The target is a TIGR00156 family protein from Enterobacteriaceae: MVSSVEQPGYVQGGFTGPAPTQTSVSQAKKQWDDAWVVLEGNIIRQVGHELYEFRDSSGTVYVDIDNKYWMGQTASPADKVHIEGEVDRDWDGIKIDVKNIRVMK

The starting binder is an antibody Fv: VH: EVKLVESGGGLVKPGGSLKLSCTASGIRLSSKMMSWVRQIPEKRLEWVASIDKKENIYYPDSVKGRFTISRDNVRNILYLQMSSLRSEDTALYYCARHGDNDYWGQGTLVTVSS VL: DIVMTQAAFSNPVTLGTSASISCRSTKSNSDDLLEGGVYWYLQKPGQSPQLLIYQDSQRFSGVPDRFSSSGSGTDFTLRISRVEAEDVGVYYCAQFDLMTVTFGGGTKLEIK

Predicted starting complex, target first:
Amino acid sequence: MVSSVEQPGYVQGGFTGPAPTQTSVSQAKKQWDDAWVVLEGNIIRQVGHELYEFRDSSGTVYVDIDNKYWMGQTASPADKVHIEGEVDRDWDGIKIDVKNIRVMK
Amino acid sequence: EVKLVESGGGLVKPGGSLKLSCTASGIRLSSKMMSWVRQIPEKRLEWVASIDKKENIYYPDSVKGRFTISRDNVRNILYLQMSSLRSEDTALYYCARHGDNDYWGQGTLVTVSS
Amino acid sequence: DIVMTQAAFSNPVTLGTSASISCRSTKSNSDDLLEGGVYWYLQKPGQSPQLLIYQDSQRFSGVPDRFSSSGSGTDFTLRISRVEAEDVGVYYCAQFDLMTVTFGGGTKLEIK
């Protein structure tokens, strides 16, 4: 049943149906290539220019974070971070292509 | 149906440069990670470069700073620019894709000799 | 750095019997970050390498089920049951990682 009452100001848009929920590193490694994942954990160390090790309670995975997505934020290994992105599965393994990072200080 | 053809090999003196090409048909080189692998006279296979679909690039220490992998997505050609060549770079150079879509070319021979 | 070690020669085998080819890595495949896995290739004389097994245990398309891979940690084995004349060649193991690929030195399989 669609509501007939319109609120002042439009909803800015966006999809209101099912959305990805937070998962774990171990579960992310089971997803299809290009699957969207939402993870919470710590960036442990930088291993390349835009490549990092990310860890949660379930394991460790490489994450690729373009400098533009940092948005001026900084994180130490002690800072909890929220990341969202796509599984990038290829013949050399898996990494997460991060599209959004939020440092939780 | 899938064909990878390497070219550009030849004889070159130490310190010289050479650019290898890999022309592909039946696949898009930009769709998955591609590599260059060489086969050394001792029959050893050695990986020398990879480029992924986002154009992240990887090299072993043995060629880092001397070799550059690149990809022309419009022409569907993979390149390996080699500089400061040494005798130990003498090998048959393969263009390859690995995994569940494993394809190798026939190789192009590079000989580095005085 | 990862080193993959293979013996240069396998014992010559009688057609129809089993052969095993061993490969040892200096880095354990139980490492969380080593996700590409172990690959096995056959190279016949004058040919490019052809894939047999990828990502530890997956048989490549068209490879018969008499080829299988086993092992964990640092020790890996390719098993060939009911060896055929077409199996002659050099077998390479390889370890694939996000940032590196390392090949073993190859093991030559010969038929008696």

Antibody residues carry H: or L: for the heavy or light chain, and unprefixed residues belong to the target. Numbering is sequential along each chain.

The site comprises a loop bearing Asp90, Trp91 and Asp92, a sheet face bearing Leu51, Tyr62 and Asp64, and the helical Lys29. Initially, H:Met33, H:Ser35, H:His98 and L:Phe96 surround Trp91, L:Leu33 and L:Leu98 lie on the sheet, and CDR-H2 supplies salt bridges. All structures and effects on binding are computed, not measured.

Trial 1 makes H:N56R/L:L34P, and the modelled interface improves. H:Asn56 hydrogen-bonds to Asp64, whereas the longer, positive arginine forms a salt bridge with it and reaches Leu51 and the His49 backbone. L:Pro34 rests against Lys29, where leucine had no lasting partner. Either edit may account for the gain, which comes despite lost salt bridges to Lys29 and Lys95. This design becomes the current lead.

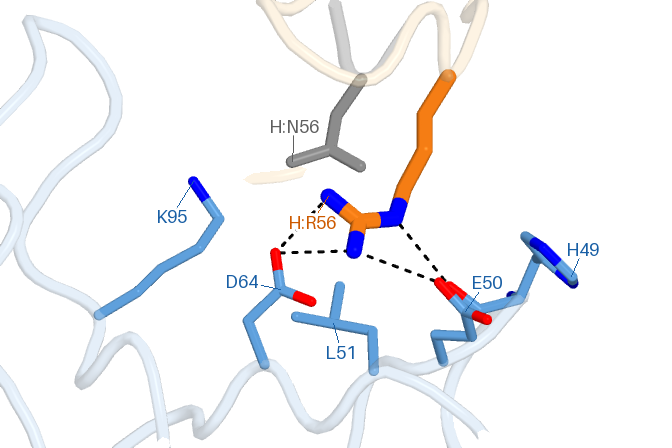
H:N56R near His49, Leu51 and Asp64, with the old side chain gray, the new one orange and target residues blue. The close-ups each come from a single predicted structure, whose polar contacts are dashed; the discussion ignores those that don't recur across predictions.

With H:R97Y/L:Y39W, trial 2 ranks about the same, so the current lead stays. L:Trp39 trades tyrosine's hydrogen bond to the Trp91 backbone for packing on that residue, and H:Tyr97 loses arginine's marginal contact. The pose shifts, and gains and losses may cancel.

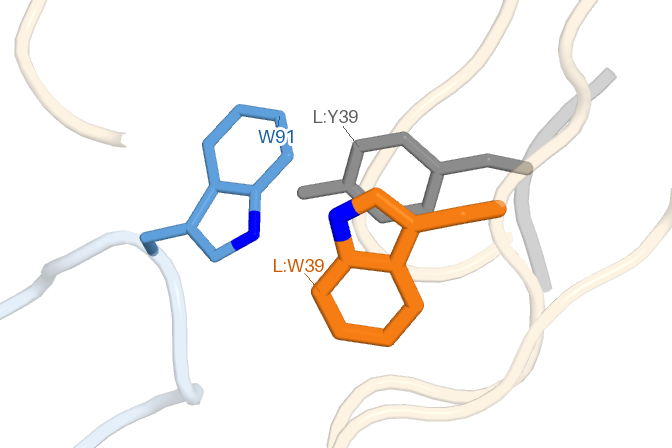
L:Y39W beside Trp91.

Trial 3, H:H98F/L:L33N/L:G36L, ranks worse. The variant cannot be placed reliably, so only the old contacts offer clues. The edits alter a histidine against Trp91, make a sheet-packing leucine polar, and add bulk at a glycine whose backbone bonds to that of Asp92.

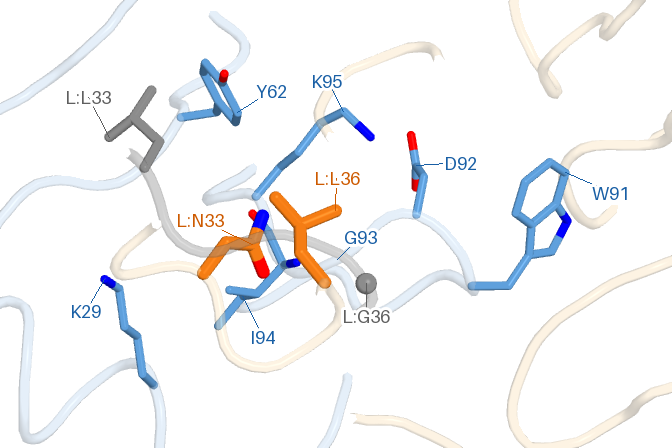
L:L33N/L:G36L overlaid on the earlier pose, near Lys29, Tyr62 and Asp92.

The modelled interface deteriorates with H:K53Y/L:P34L in trial 4. Neutral H:Tyr53 replaces the Asp88 salt bridge with a hydrogen bond to Asp64, restoring L:Leu34 removes the Lys29 contact, and the pose moves. Losing positive charge beside an acidic patch is a plausible cost.

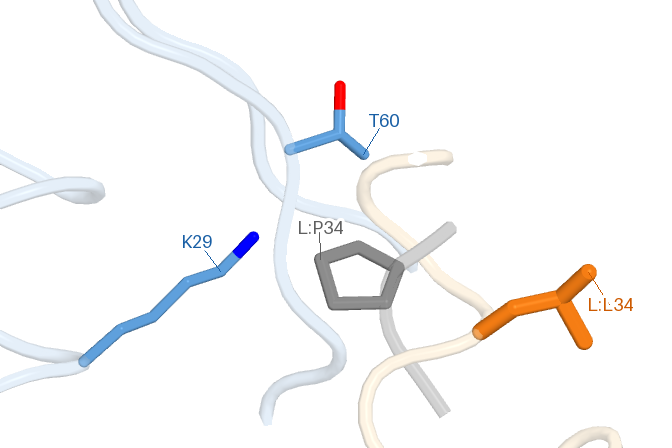
L:P34L beside Lys29 and Thr60.

Trial 5 combines L:D31E/L:G36F/L:L98M and ranks worse. L:Glu31 loses aspartate's salt bridge to Arg45, and L:Met98 keeps Tyr62 but leaves Leu51. L:Phe36 forfeits the backbone bond to Asp92, suggesting that this close approach suits glycine.

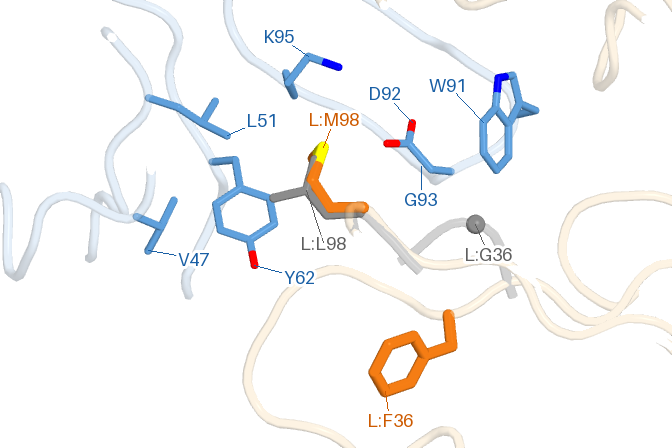
L:L98M/L:G36F near Leu51, Tyr62 and Asp92.

In trial 6, H:H98I/H:G99S/L:G36Y ranks far worse. No dependable binding geometry emerges, leaving the cause uncertain. The histidine ring beside Trp91 is removed and both glycines facing that loop gain side chains, which could crowd it.

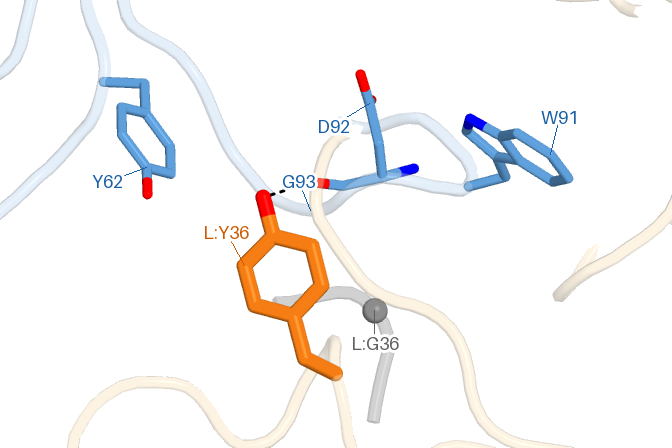
L:G36Y with Tyr62, Trp91, Asp92 and Gly93.

Trial 7 introduces L:Y39F/L:F96L/L:L98M, and the modelled interface deteriorates. Lacking a hydroxyl, L:Phe39 cannot keep the bond to the Trp91 backbone. L:Leu96 and L:Met98 both reach Asp92, but the antibody shifts and L:Leu33 leaves Glu53 and Thr60. The added packing apparently fails to compensate.

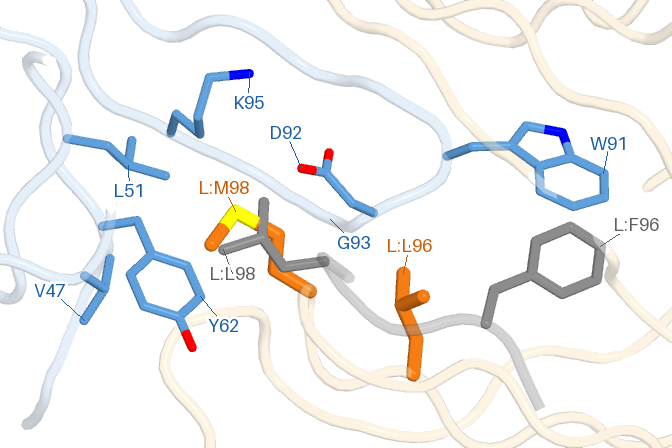
L:L98M/L:F96L near Leu51, Tyr62, Trp91 and Asp92.

Trial 8, H:M33S/L:E35G/L:G37F, ranks better. Small, polar H:Ser33 gives up methionine's Asp92 packing and Trp91 backbone bond, but stays against Trp91 and adds a side-chain hydrogen bond to Asp90. L:Phe37 covers Asp92 and Gly93 from a previously idle position, while L:Gly35, like the glutamate, only grazes the target. L:Pro34 takes over Glu53 and Tyr62 from L:Leu33, suggesting a rearranged CDR-L1. All three edits enter the current lead, their separate contributions unresolved.

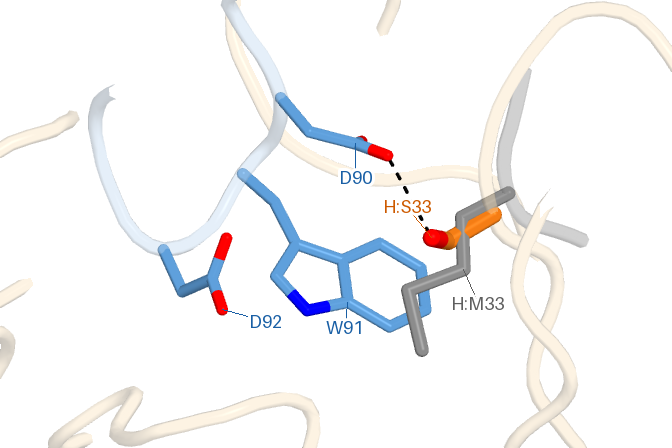
H:M33S beside Asp90, Trp91 and Asp92.

With H:S33W/H:Y58L/L:G35R in trial 9, the modelled interface deteriorates sharply, and the variant's placement is uncertain. H:Tyr58 and L:Gly35 had little contact to lose. Tryptophan removes the serine hydroxyl that bonds to Asp90 and may be too bulky and rigid for a space that tolerated flexible methionine.

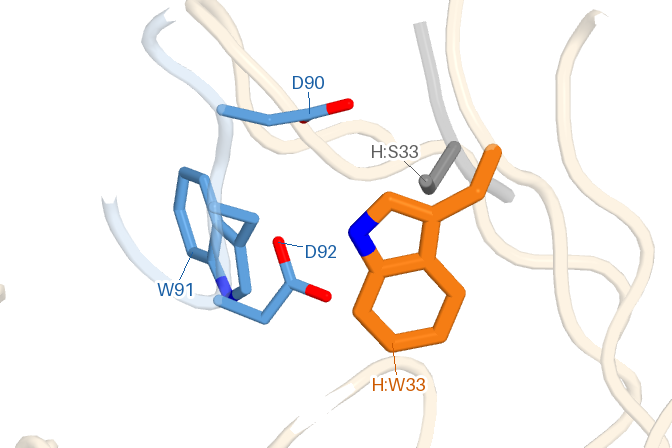
H:S33W with Asp90, Trp91 and Asp92.

Trial 10 makes H:Y58F/H:G99F/L:Y39I and ranks far worse. H:Phe99 gains packing along Arg89, Asp90 and Trp91, and H:Phe58 loses only a faint Leu51 contact. L:Ile39, however, surrenders tyrosine's hydrogen bond and most of its contact with Trp91, which may outweigh the new packing.

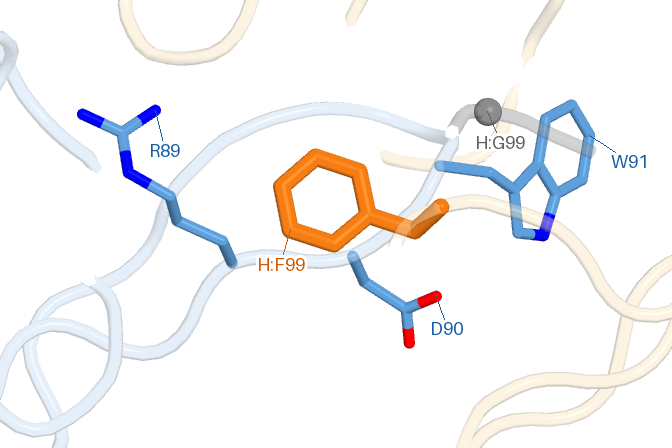
H:G99F beside Arg89, Asp90 and Trp91.

H:S33Y/H:S35E ranks worse in trial 11. H:Tyr33 lies against Trp91 and Asp92 but lacks serine's bonds to Asp90. H:Glu35 loses the Trp91 contact, and its negative charge probably suits this acidic loop poorly.

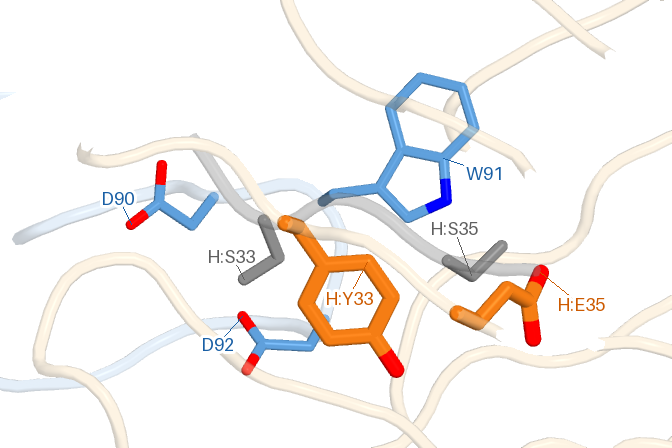
H:S33Y/H:S35E near Asp90, Trp91 and Asp92.

Trial 12 applies L:D32L/L:Y39L/L:F96L, and the modelled interface deteriorates. L:Leu39 and L:Leu96 still touch Trp91, but the hydrogen bond to its backbone disappears, as does the backbone bond from L:Asp32 to Thr60. Hydrophobic contact seems an incomplete substitute for these polar links.

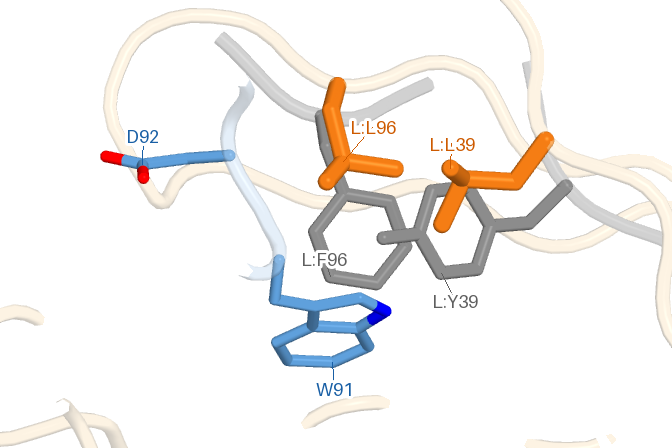
L:F96L/L:Y39L beside Trp91 and Asp92.

In trial 13, H:R56L/H:G99Y/L:D31E ranks worse. H:Leu56 touches His49 but loses arginine's bond to that backbone, its Leu51 packing and its Asp64 salt bridge. L:Glu31 remains peripheral. H:Tyr99 spreads over Arg89, Asp90 and Trp91, yet a ring here again fails to offset the accompanying changes.

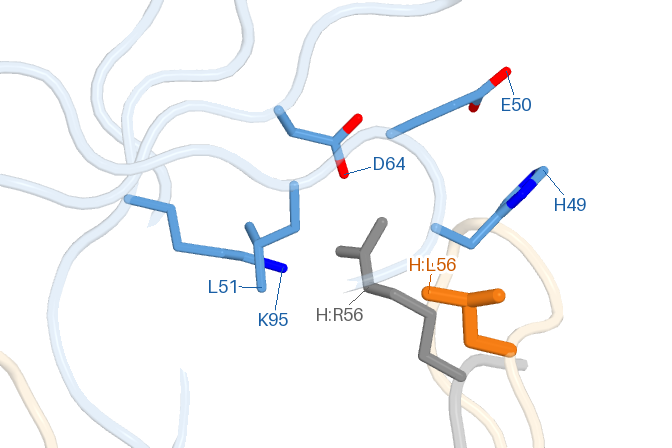
H:R56L near His49, Leu51 and Asp64.

Trial 14 combines H:S33A/L:D31A/L:F96M, and the modelled interface improves. H:Ala33 loses the hydroxyl bond but makes backbone hydrogen bonds to both Asp90 and Trp91, suggesting that smallness matters more than polarity here. L:Ala31 gains a backbone bond to Lys29, where aspartate only brushed the surface. Flexible L:Met96 keeps Trp91 and adds Asp92; leucine did likewise in poorer variants, so that contact alone does not explain the gain. The edits pass together into the current lead.

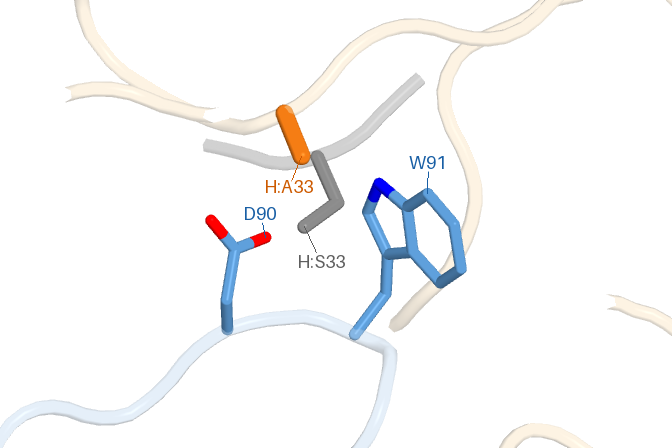
H:S33A beside Asp90 and Trp91.

Trial 15, L:D97N/L:L98F/L:V101L, ranks worse. L:Asn97 loses aspartate's hydrogen bond and packing with Tyr62, perhaps because an amide is a weaker acceptor than a carboxylate. L:Phe98 keeps Tyr62 while exchanging Val47 for Leu51, and L:Leu101 stays on Trp91. Elsewhere, the salt bridge from H:Lys53 to Asp88 breaks.

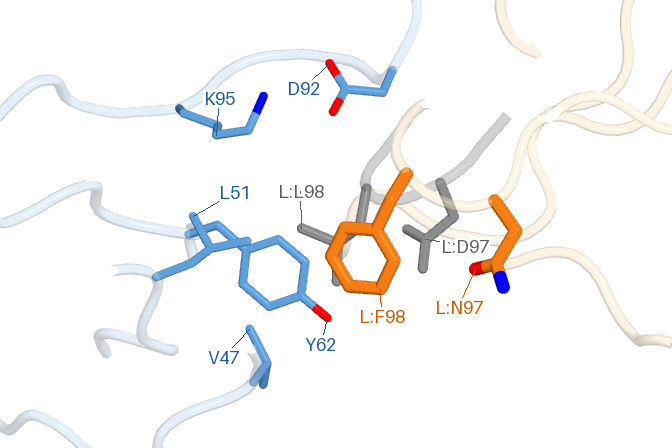
L:L98F/L:D97N near Val47, Leu51 and Tyr62.

The best design is that of trial 14, which also carries the edits of trials 1 and 8, with alanine superseding serine at H:33. It ranks far better than the start, and its interface is predicted with moderate confidence.

Its sequence is: VH: EVKLVESGGGLVKPGGSLKLSCTASGIRLSSKAMSWVRQIPEKRLEWVASIDKKERIYYPDSVKGRFTISRDNVRNILYLQMSSLRSEDTALYYCARHGDNDYWGQGTLVTVSS VL: DIVMTQAAFSNPVTLGTSASISCRSTKSNSADLPGGFVYWYLQKPGQSPQLLIYQDSQRFSGVPDRFSSSGSGTDFTLRISRVEAEDVGVYYCAQMDLMTVTFGGGTKLEIK

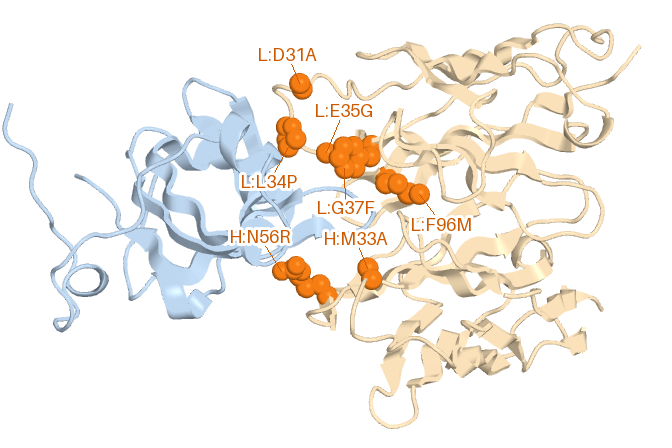
The final complex, with the target pale blue, the binder pale orange and side chains that differ from the start as orange spheres.

The predictions favor a binder that encloses Trp91 while hydrogen-bonding to the backbone of its loop. Here that means a small residue at H:33, tyrosine at L:39, and packing from H:His98, L:Met96, L:Met99 and L:Val101, with L:Phe37 over Gly93. The surrounding acids call for positive side chains: H:Lys32 for Asp33, H:Lys53 for Asp88, H:Lys54 for Asp64 and Asp97, and H:Arg56 for Asp64. Tyr62 anchors a second patch, suited by nonpolar L:Pro34 and L:Leu98 and the hydrogen-bond acceptor L:Asp97.

The predictions disfavor aromatic bulk at H:33, large residues at L:36, aliphatic replacements for L:Tyr39, and loss of positive charge in CDR-H2. Rings at H:99 add contact without a better ranking. Because every trial changes several residues, these preferences are inferred from combinations.